Target, bacterial flavodoxin: MMKTVIVYGSTTGNCQKAAEAIAEAIGGADLQEVSGVDFSTLDHDLIILGSSTWGVGDLQDDWEGKISELEDADFGDKKIALFGTGDQYGYSSSFVDAIGKIYNALKNKDNVVGRVDVEGFSFDSSEAVVDGKFVGLPLDYDNDEAKAEEDIASWVEKLKG

Starting minibinder: MLDLDDPEQRRAVFEHYYAYIYRQSSKSENPLTLEEIEGYAQRYLARFKKKLDAAKARGEDLRPY

This is the structural model for those sequences.
């Protein structure tokens, strides 16, 4: 079994709910709030990073305070997967931008797994889209909670697989 | 193009952010206080204004949501 940590930043609970659901689907993972994390001490095989998006494409506030530490982190050959919560209709020009901001901060972009096709989402633009695909899992609990739950299950199957 | 030096336009963007955060908070198991919601809305407005000013300096526009 791949040892996994999920590091999340959440203001109103959607991203925490997503992190908990991902941990359950994996069959167990360490859950850490980003505000207390020390990236240099993580010894897991898979590091999952998640943030809600606020305002116009802003990282969740705890992530904002930690993003420079992420920029300095070297995860070596560990696998990295990303997720984020957003509102594809209400904030369609910055849909899940926080995923993109986390991706851009990583030294180890080649380690990122779990990219997601843009088909199935309706938005104008997103920083999370690189080379025509999301670099992580977008979750829109506000507009389609059932799809968010189904997508987590499918995404985790691919990460295991 | 928005003008955030106009108090009415600034208030409209603030109210949009406030209402959105309020709605998200009301669904939470641990709702934010009204003071916290106001603080987040003001912070997002300030960040948007900075981005909008930078966009205008490039001859571009930026939507608040």
């Amino acid at each position: 079994m791949m040892k996994t940590v999920i590091v999340y930043g959440s203001t109103t609970g959607n991203c925490q709910k997503a992190a908990e659901a991902i941990a359950e689907a994996i069959g167990g993972a360490d859950l850490q709030e980003v505000s207390g994390v020390d990236f240099s001490t993580l010894d897991h095989d898979l590091i999952i990073l998640g943030s809600s998006t606020w305002g116009v494409g802003d990282l969740q506030d705890d992530w904002e305070g930690k993003i420079s530490e992420l920029e300095d982190a070297d995860f070596g050959d560990k696998k990295i997967a990303l997720f984020g919560t957003g509102d594809q209709y209400g904030y369609s020009s910055s849909f899940v931008d926080a995923i993109g901001k986390i991706y851009n901060a990583l030294k180890n972009k080649d380690n990122v797994v779990g990219r997601v096709d843009v088909e199935g989402f309706s938005f104008d633009s997103s920083e999370a889209v690189v080379d025509g695909k999301f670099v992580g899992l977008p979750l829109d609990y506000d507009n389609d909670e059932a799809k968010a739950e189904e997508d987590i299950a499918s995404w985790v199957e691919k990460l295991k697989g | 193009m928005l003008d955030l030096d106009d108090p009415e336009q600034r208030r409209a963007v603030f109210e949009h952010y406030y209402a959105y955060i309020y709605r998200q908070s009301s669904k939470s198991e641990n709702p934010l206080t009204l003071e916290e919601i106001e603080g987040y809305a003001q912070r997002y407005l300030a960040r948007f204004k900075k981005k909008l000013d930078a966009a205008k300096a490039r001859g571009e526009d930026l939507r608040p949501y």

All structures and binding outcomes described here were predicted by computation, and none was measured in an experiment.

## Design 1: M1R

The swap M1R scored level with the starting binder, which remained the parent sequence. At the binder's N-terminus, neither methionine nor arginine kept a lasting hold on the target.

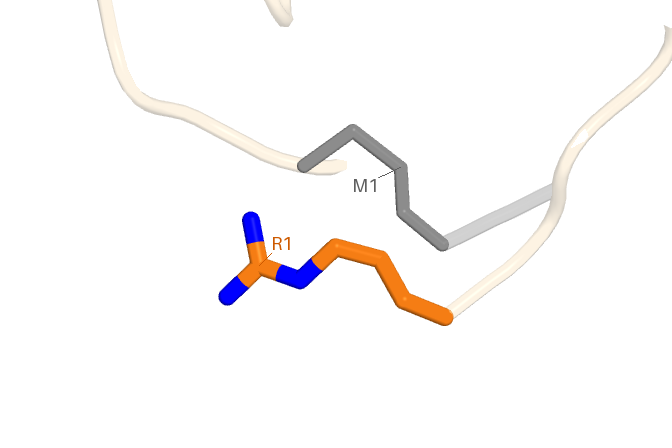
M1R, with no target residue near enough to draw; close-ups show the old side chain in gray, the new one in orange and target residues in blue. In every panel, a dashed line is a polar contact in that particular model; the description keeps to bonds found in a majority of the models.

## Design 2: L62H

L62H, in the binder's C-terminal loop, scored below the parent sequence and was dropped. Leucine and histidine both only grazed target Val56, so the contacts did not explain the loss.

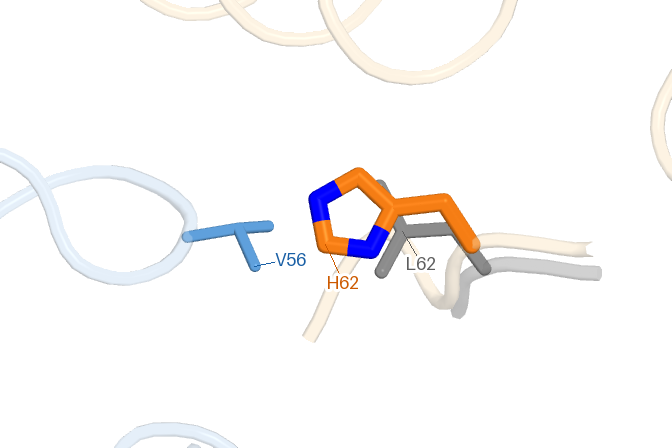
L62H beside target Val56.

## Design 3: Y20M

The predicted effect of Y20M, in the binder's first helix, was strongly negative. Binder Tyr20 had rested against target Trp54, Asp87 and Tyr91 and hydrogen-bonded to Asp142. With methionine, the binder could not be placed reliably, perhaps because both the ring and its polar tip were gone. Tyrosine stayed.

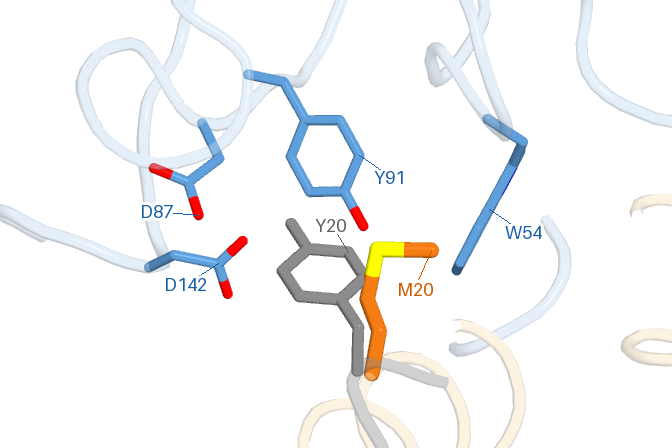
Y20M with target Trp54, Asp87, Tyr91 and Asp142.

## Design 4: A54E

A54E, in the second helix, had a neutral predicted effect and was not kept. Neither side chain engaged the target consistently, which probably left the added charge with little to influence.

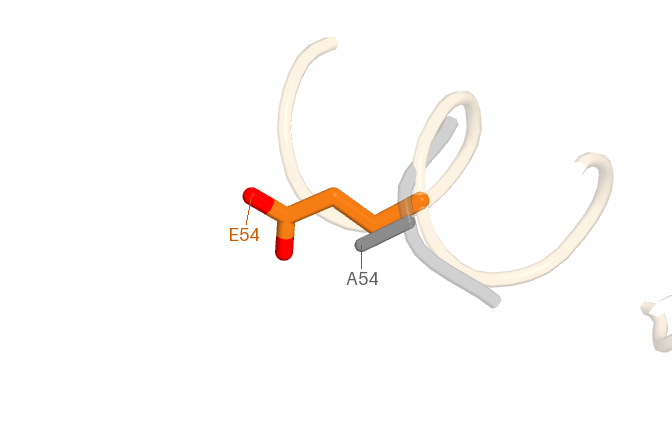
A54E, with no target residue close enough to show.

## Design 5: Y40I

With Y40I, also in the second helix, the design scored far below the parent sequence and was discarded. The tyrosine had lain against target Thr11 and Asp61, whereas isoleucine gave no dependable model of the complex. A shorter, branched side chain may have been unable to reach that surface.

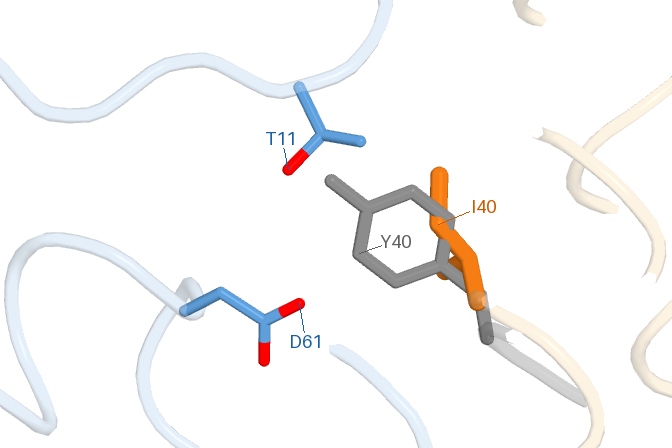
Y40I with target Thr11 and Asp61.

## Design 6: P64I

P64I had a large negative predicted effect, so proline stayed in the C-terminal loop. It had only brushed target Val56 and Tyr91, yet without it the binder's placement became uncertain. Such light contacts did not account for the result; proline's restricted backbone may have helped hold binder Tyr65 against target Tyr91.

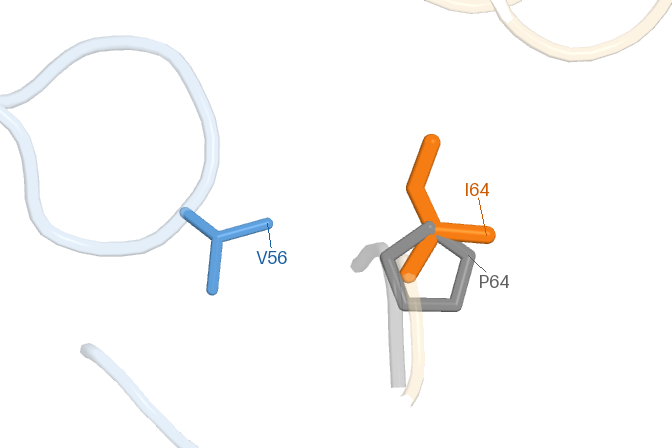
P64I near target Val56.

## Design 7: Q24E

The first-helix swap Q24E scored below the parent sequence and was set aside. Like glutamine, glutamate sat against target Thr12 and Trp54 and hydrogen-bonded to Asn14. However, the hydrogen bond to target Asp142 gave way to two neighboring negative charges. Trading an amide donor for a repelling carboxylate was the likely cost.

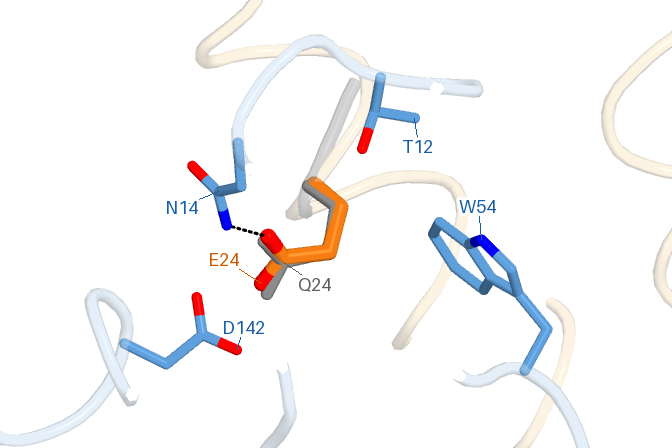
Q24E among target Thr12, Asn14, Trp54 and Asp142.

## Design 8: Y20W

For Y20W the predicted effect was negative, and the parent sequence stood. Tryptophan still met target Trp54 and Tyr91 but lost the contact with Asp87 and the hydrogen bond to Asp142. The larger ring apparently served the aromatic part of this site while neglecting the acidic part.

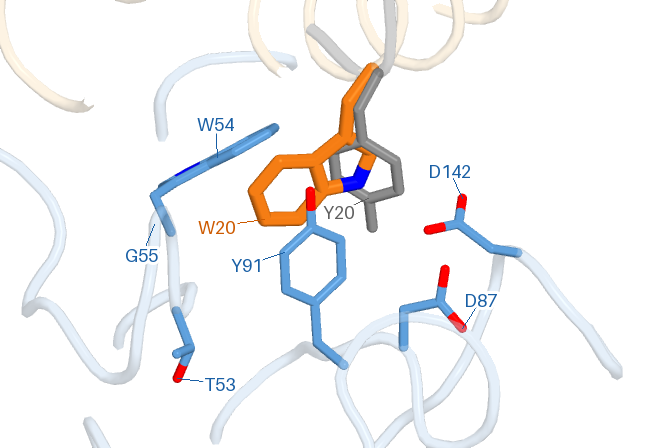
Y20W with target Thr53, Trp54, Gly55, Asp87, Tyr91 and Asp142.

## Design 9: Y20E

Y20E scored far below the parent sequence and was rejected. No trustworthy bound arrangement emerged. In tyrosine's place, glutamate would have brought a negative charge toward target Asp87 and Asp142, making repulsion a plausible cause alongside the lost packing.

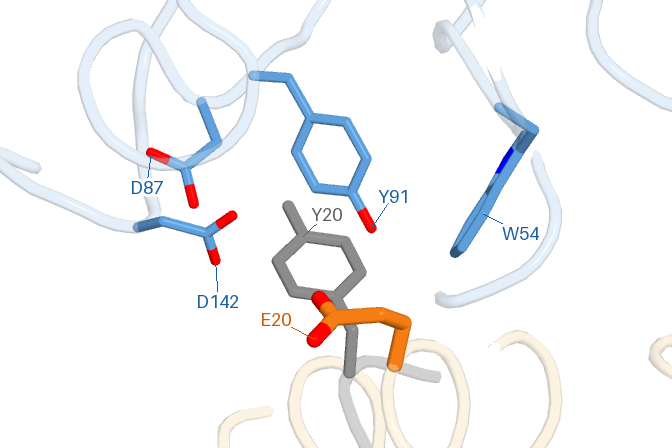
Y20E with target Trp54, Asp87, Tyr91 and Asp142.

## Design 10: L32Y

In the loop between the helices, L32Y had a strongly negative predicted effect and was not retained. Leucine had made only glancing contact with target Thr11 and Thr12, and tyrosine left the binding geometry unresolved. The contacts offered no clear reason, though leucine may have supported the loop's shape.

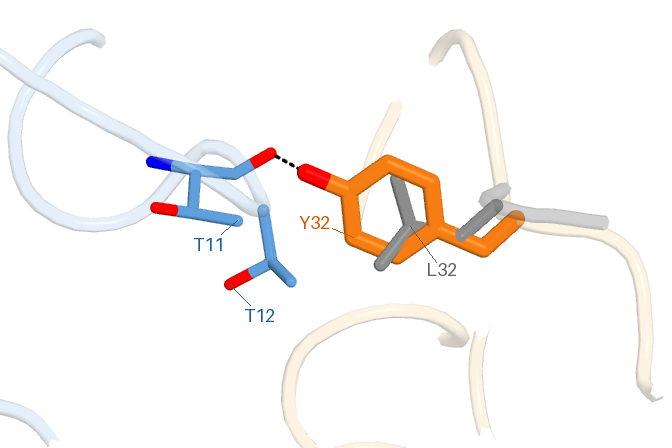
L32Y near target Thr11 and Thr12.

## Design 11: F48A

F48A, in the second helix, scored far above the parent sequence and was carried forward. Phenylalanine had pressed against target Val56, which alanine scarcely reached.

The first helix's contacts changed too. Binder Tyr17 gained packing with target Tyr91, and binder Tyr20 with target Asp142. Binder Gln24 exchanged a hydrogen bond to target Asn14 for one to Thr12, while binder Lys27 lost its salt bridge to target Asp142. Removing the bulky ring may have let the whole binder settle more favorably.

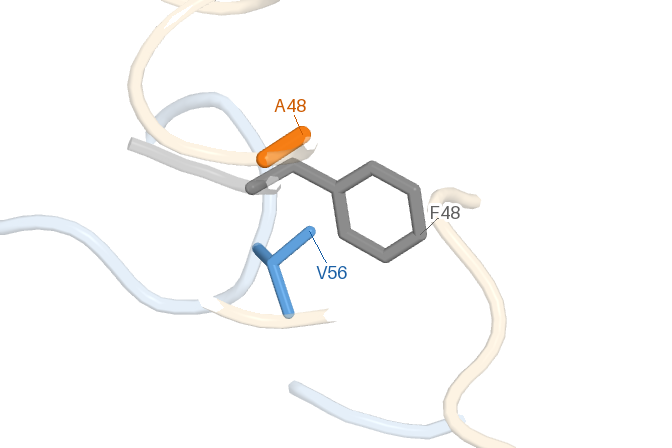
F48A beside target Val56.

## Design 12: A48S

A48S scored about the same as the new parent sequence, so alanine stayed. Serine skimmed target Gly55 and Val56, and binder Tyr44 lost its contact with that glycine. Small size seemed to matter more here than polarity.

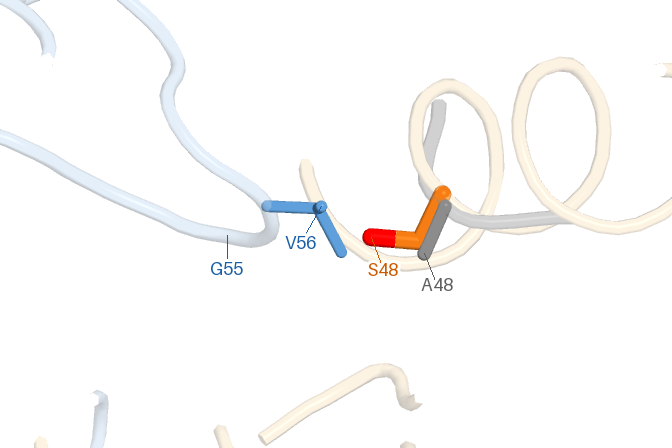
A48S beside target Gly55 and Val56.

## Design 13: Y20F

The predicted effect of Y20F was large and negative, and the swap was dropped. Phenylalanine preserved the packing against target Trp54, Asp87 and Tyr91 but, lacking the hydroxyl, lost both contact and hydrogen bond with Asp142. New salt bridges from binder Arg23 to both aspartates did not compensate. This suggested that a polar link to target Asp142 mattered specifically from binder position 20.

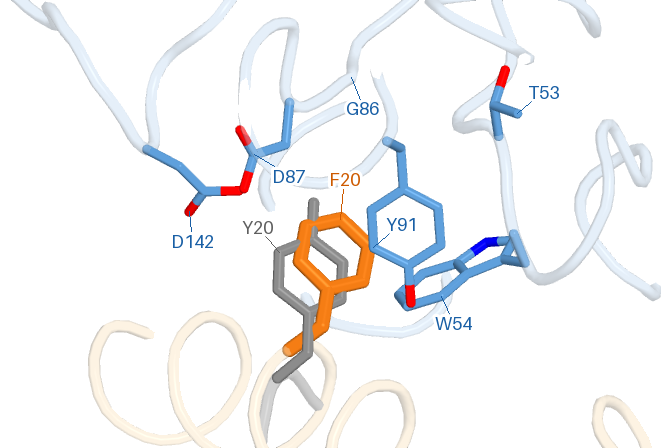
Y20F with target Thr53, Trp54, Gly86, Asp87, Tyr91 and Asp142.

## Design 14: L32H

Carrying L32H, the design scored far below the parent sequence and went no further. Histidine formed a hydrogen bond to the backbone of target Thr11, which leucine had merely brushed. Meanwhile, binder Ser28 lost its bond to the backbone of target Thr12, and binder Tyr20 its packing with target Asp142. As with L32Y, an aromatic ring may have disturbed the connecting loop.

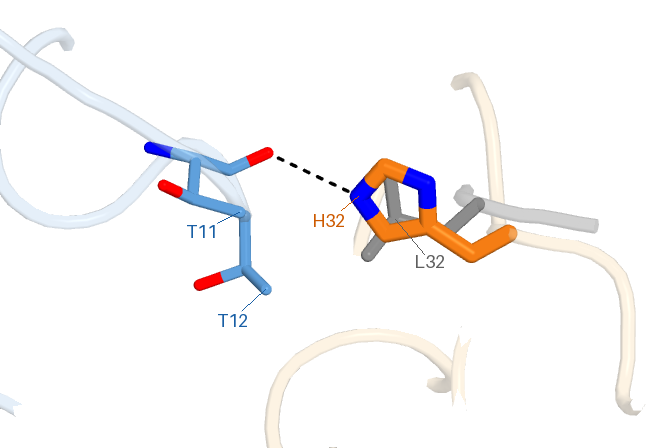
L32H near target Thr11 and Thr12.

## Design 15: H16L

H16L, in the first helix, had a strongly negative predicted effect, so histidine remained. Leucine made fuller contact with target Tyr91 than histidine had, leaving the loss unexplained by packing. Histidine's capacity for hydrogen bonding may have suited this spot better.

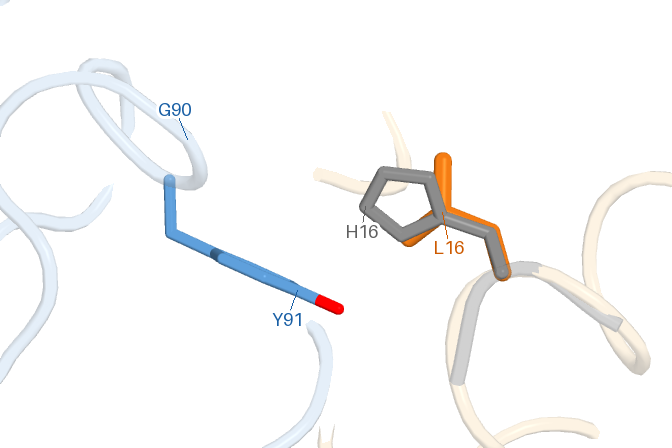
H16L beside target Gly90 and Tyr91.

## Design 16: Y20R

The predicted effect of Y20R was positive, and the swap was kept. Arginine maintained tyrosine's packing against target Trp54, Asp87, Tyr91 and Asp142, replaced the hydrogen bond to Asp142 with a salt bridge, and hydrogen-bonded to the backbone of Thr53. Its long chain and positive tip plausibly suited a site both aromatic and acidic.

Nearby, binder His16 gained hydrogen bonds with target Gly90 and Tyr91, and binder Arg23 a salt bridge with target Asp87, although binder Gln24 lost packing with target Asp142.

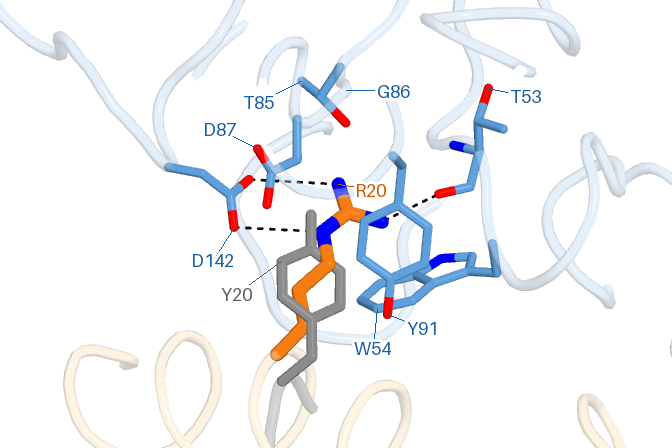
Y20R with target Thr53, Trp54, Thr85, Gly86, Asp87, Tyr91 and Asp142.

## What the predictions favored

The best design combined F48A and Y20R and scored far above the start, with a confidently predicted interface.

Final sequence: MLDLDDPEQRRAVFEHYYARIYRQSSKSENPLTLEEIEGYAQRYLARAKKKLDAAKARGEDLRPY

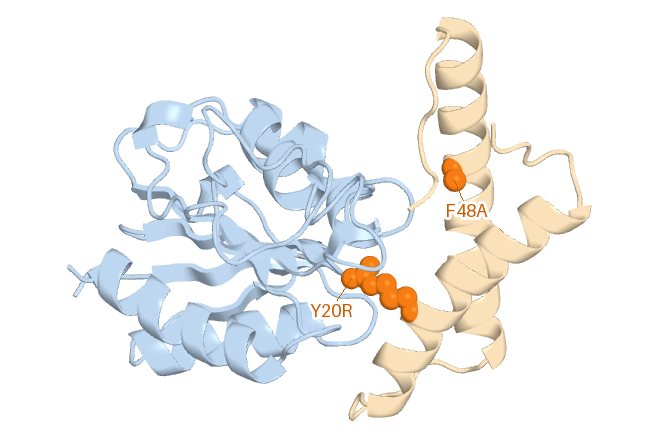
The final complex, with the target pale blue, the binder pale orange and the side chains changed by F48A and Y20R as orange spheres.

The modelled interface centered on the binder's first helix. At position 20, the predictions favored a side chain that could lie against target Trp54 and Tyr91 while bonding to Asp142: arginine first, then tyrosine. Binder Tyr17 and Ile21 added packing, and His16, Arg23 and Gln24 supplied polar links. On the second helix, binder Tyr40 and Tyr44 provided aromatic contacts, while Arg43 and Arg47 paired with target Asp61, and binder Lys51 with target Asp58. In the tail, binder Arg63 and Tyr65 reached target Asp124 and Tyr91, respectively.

The predictions also favored a small residue at binder position 48, either alanine or serine, and keeping binder His16, Leu32, Tyr40, Leu62 and Pro64 over the replacements tried, even where direct contact was light. They disfavored phenylalanine at position 48, negative charge at positions 20 and 24, and swaps at position 20 that gave up the polar link to target Asp142.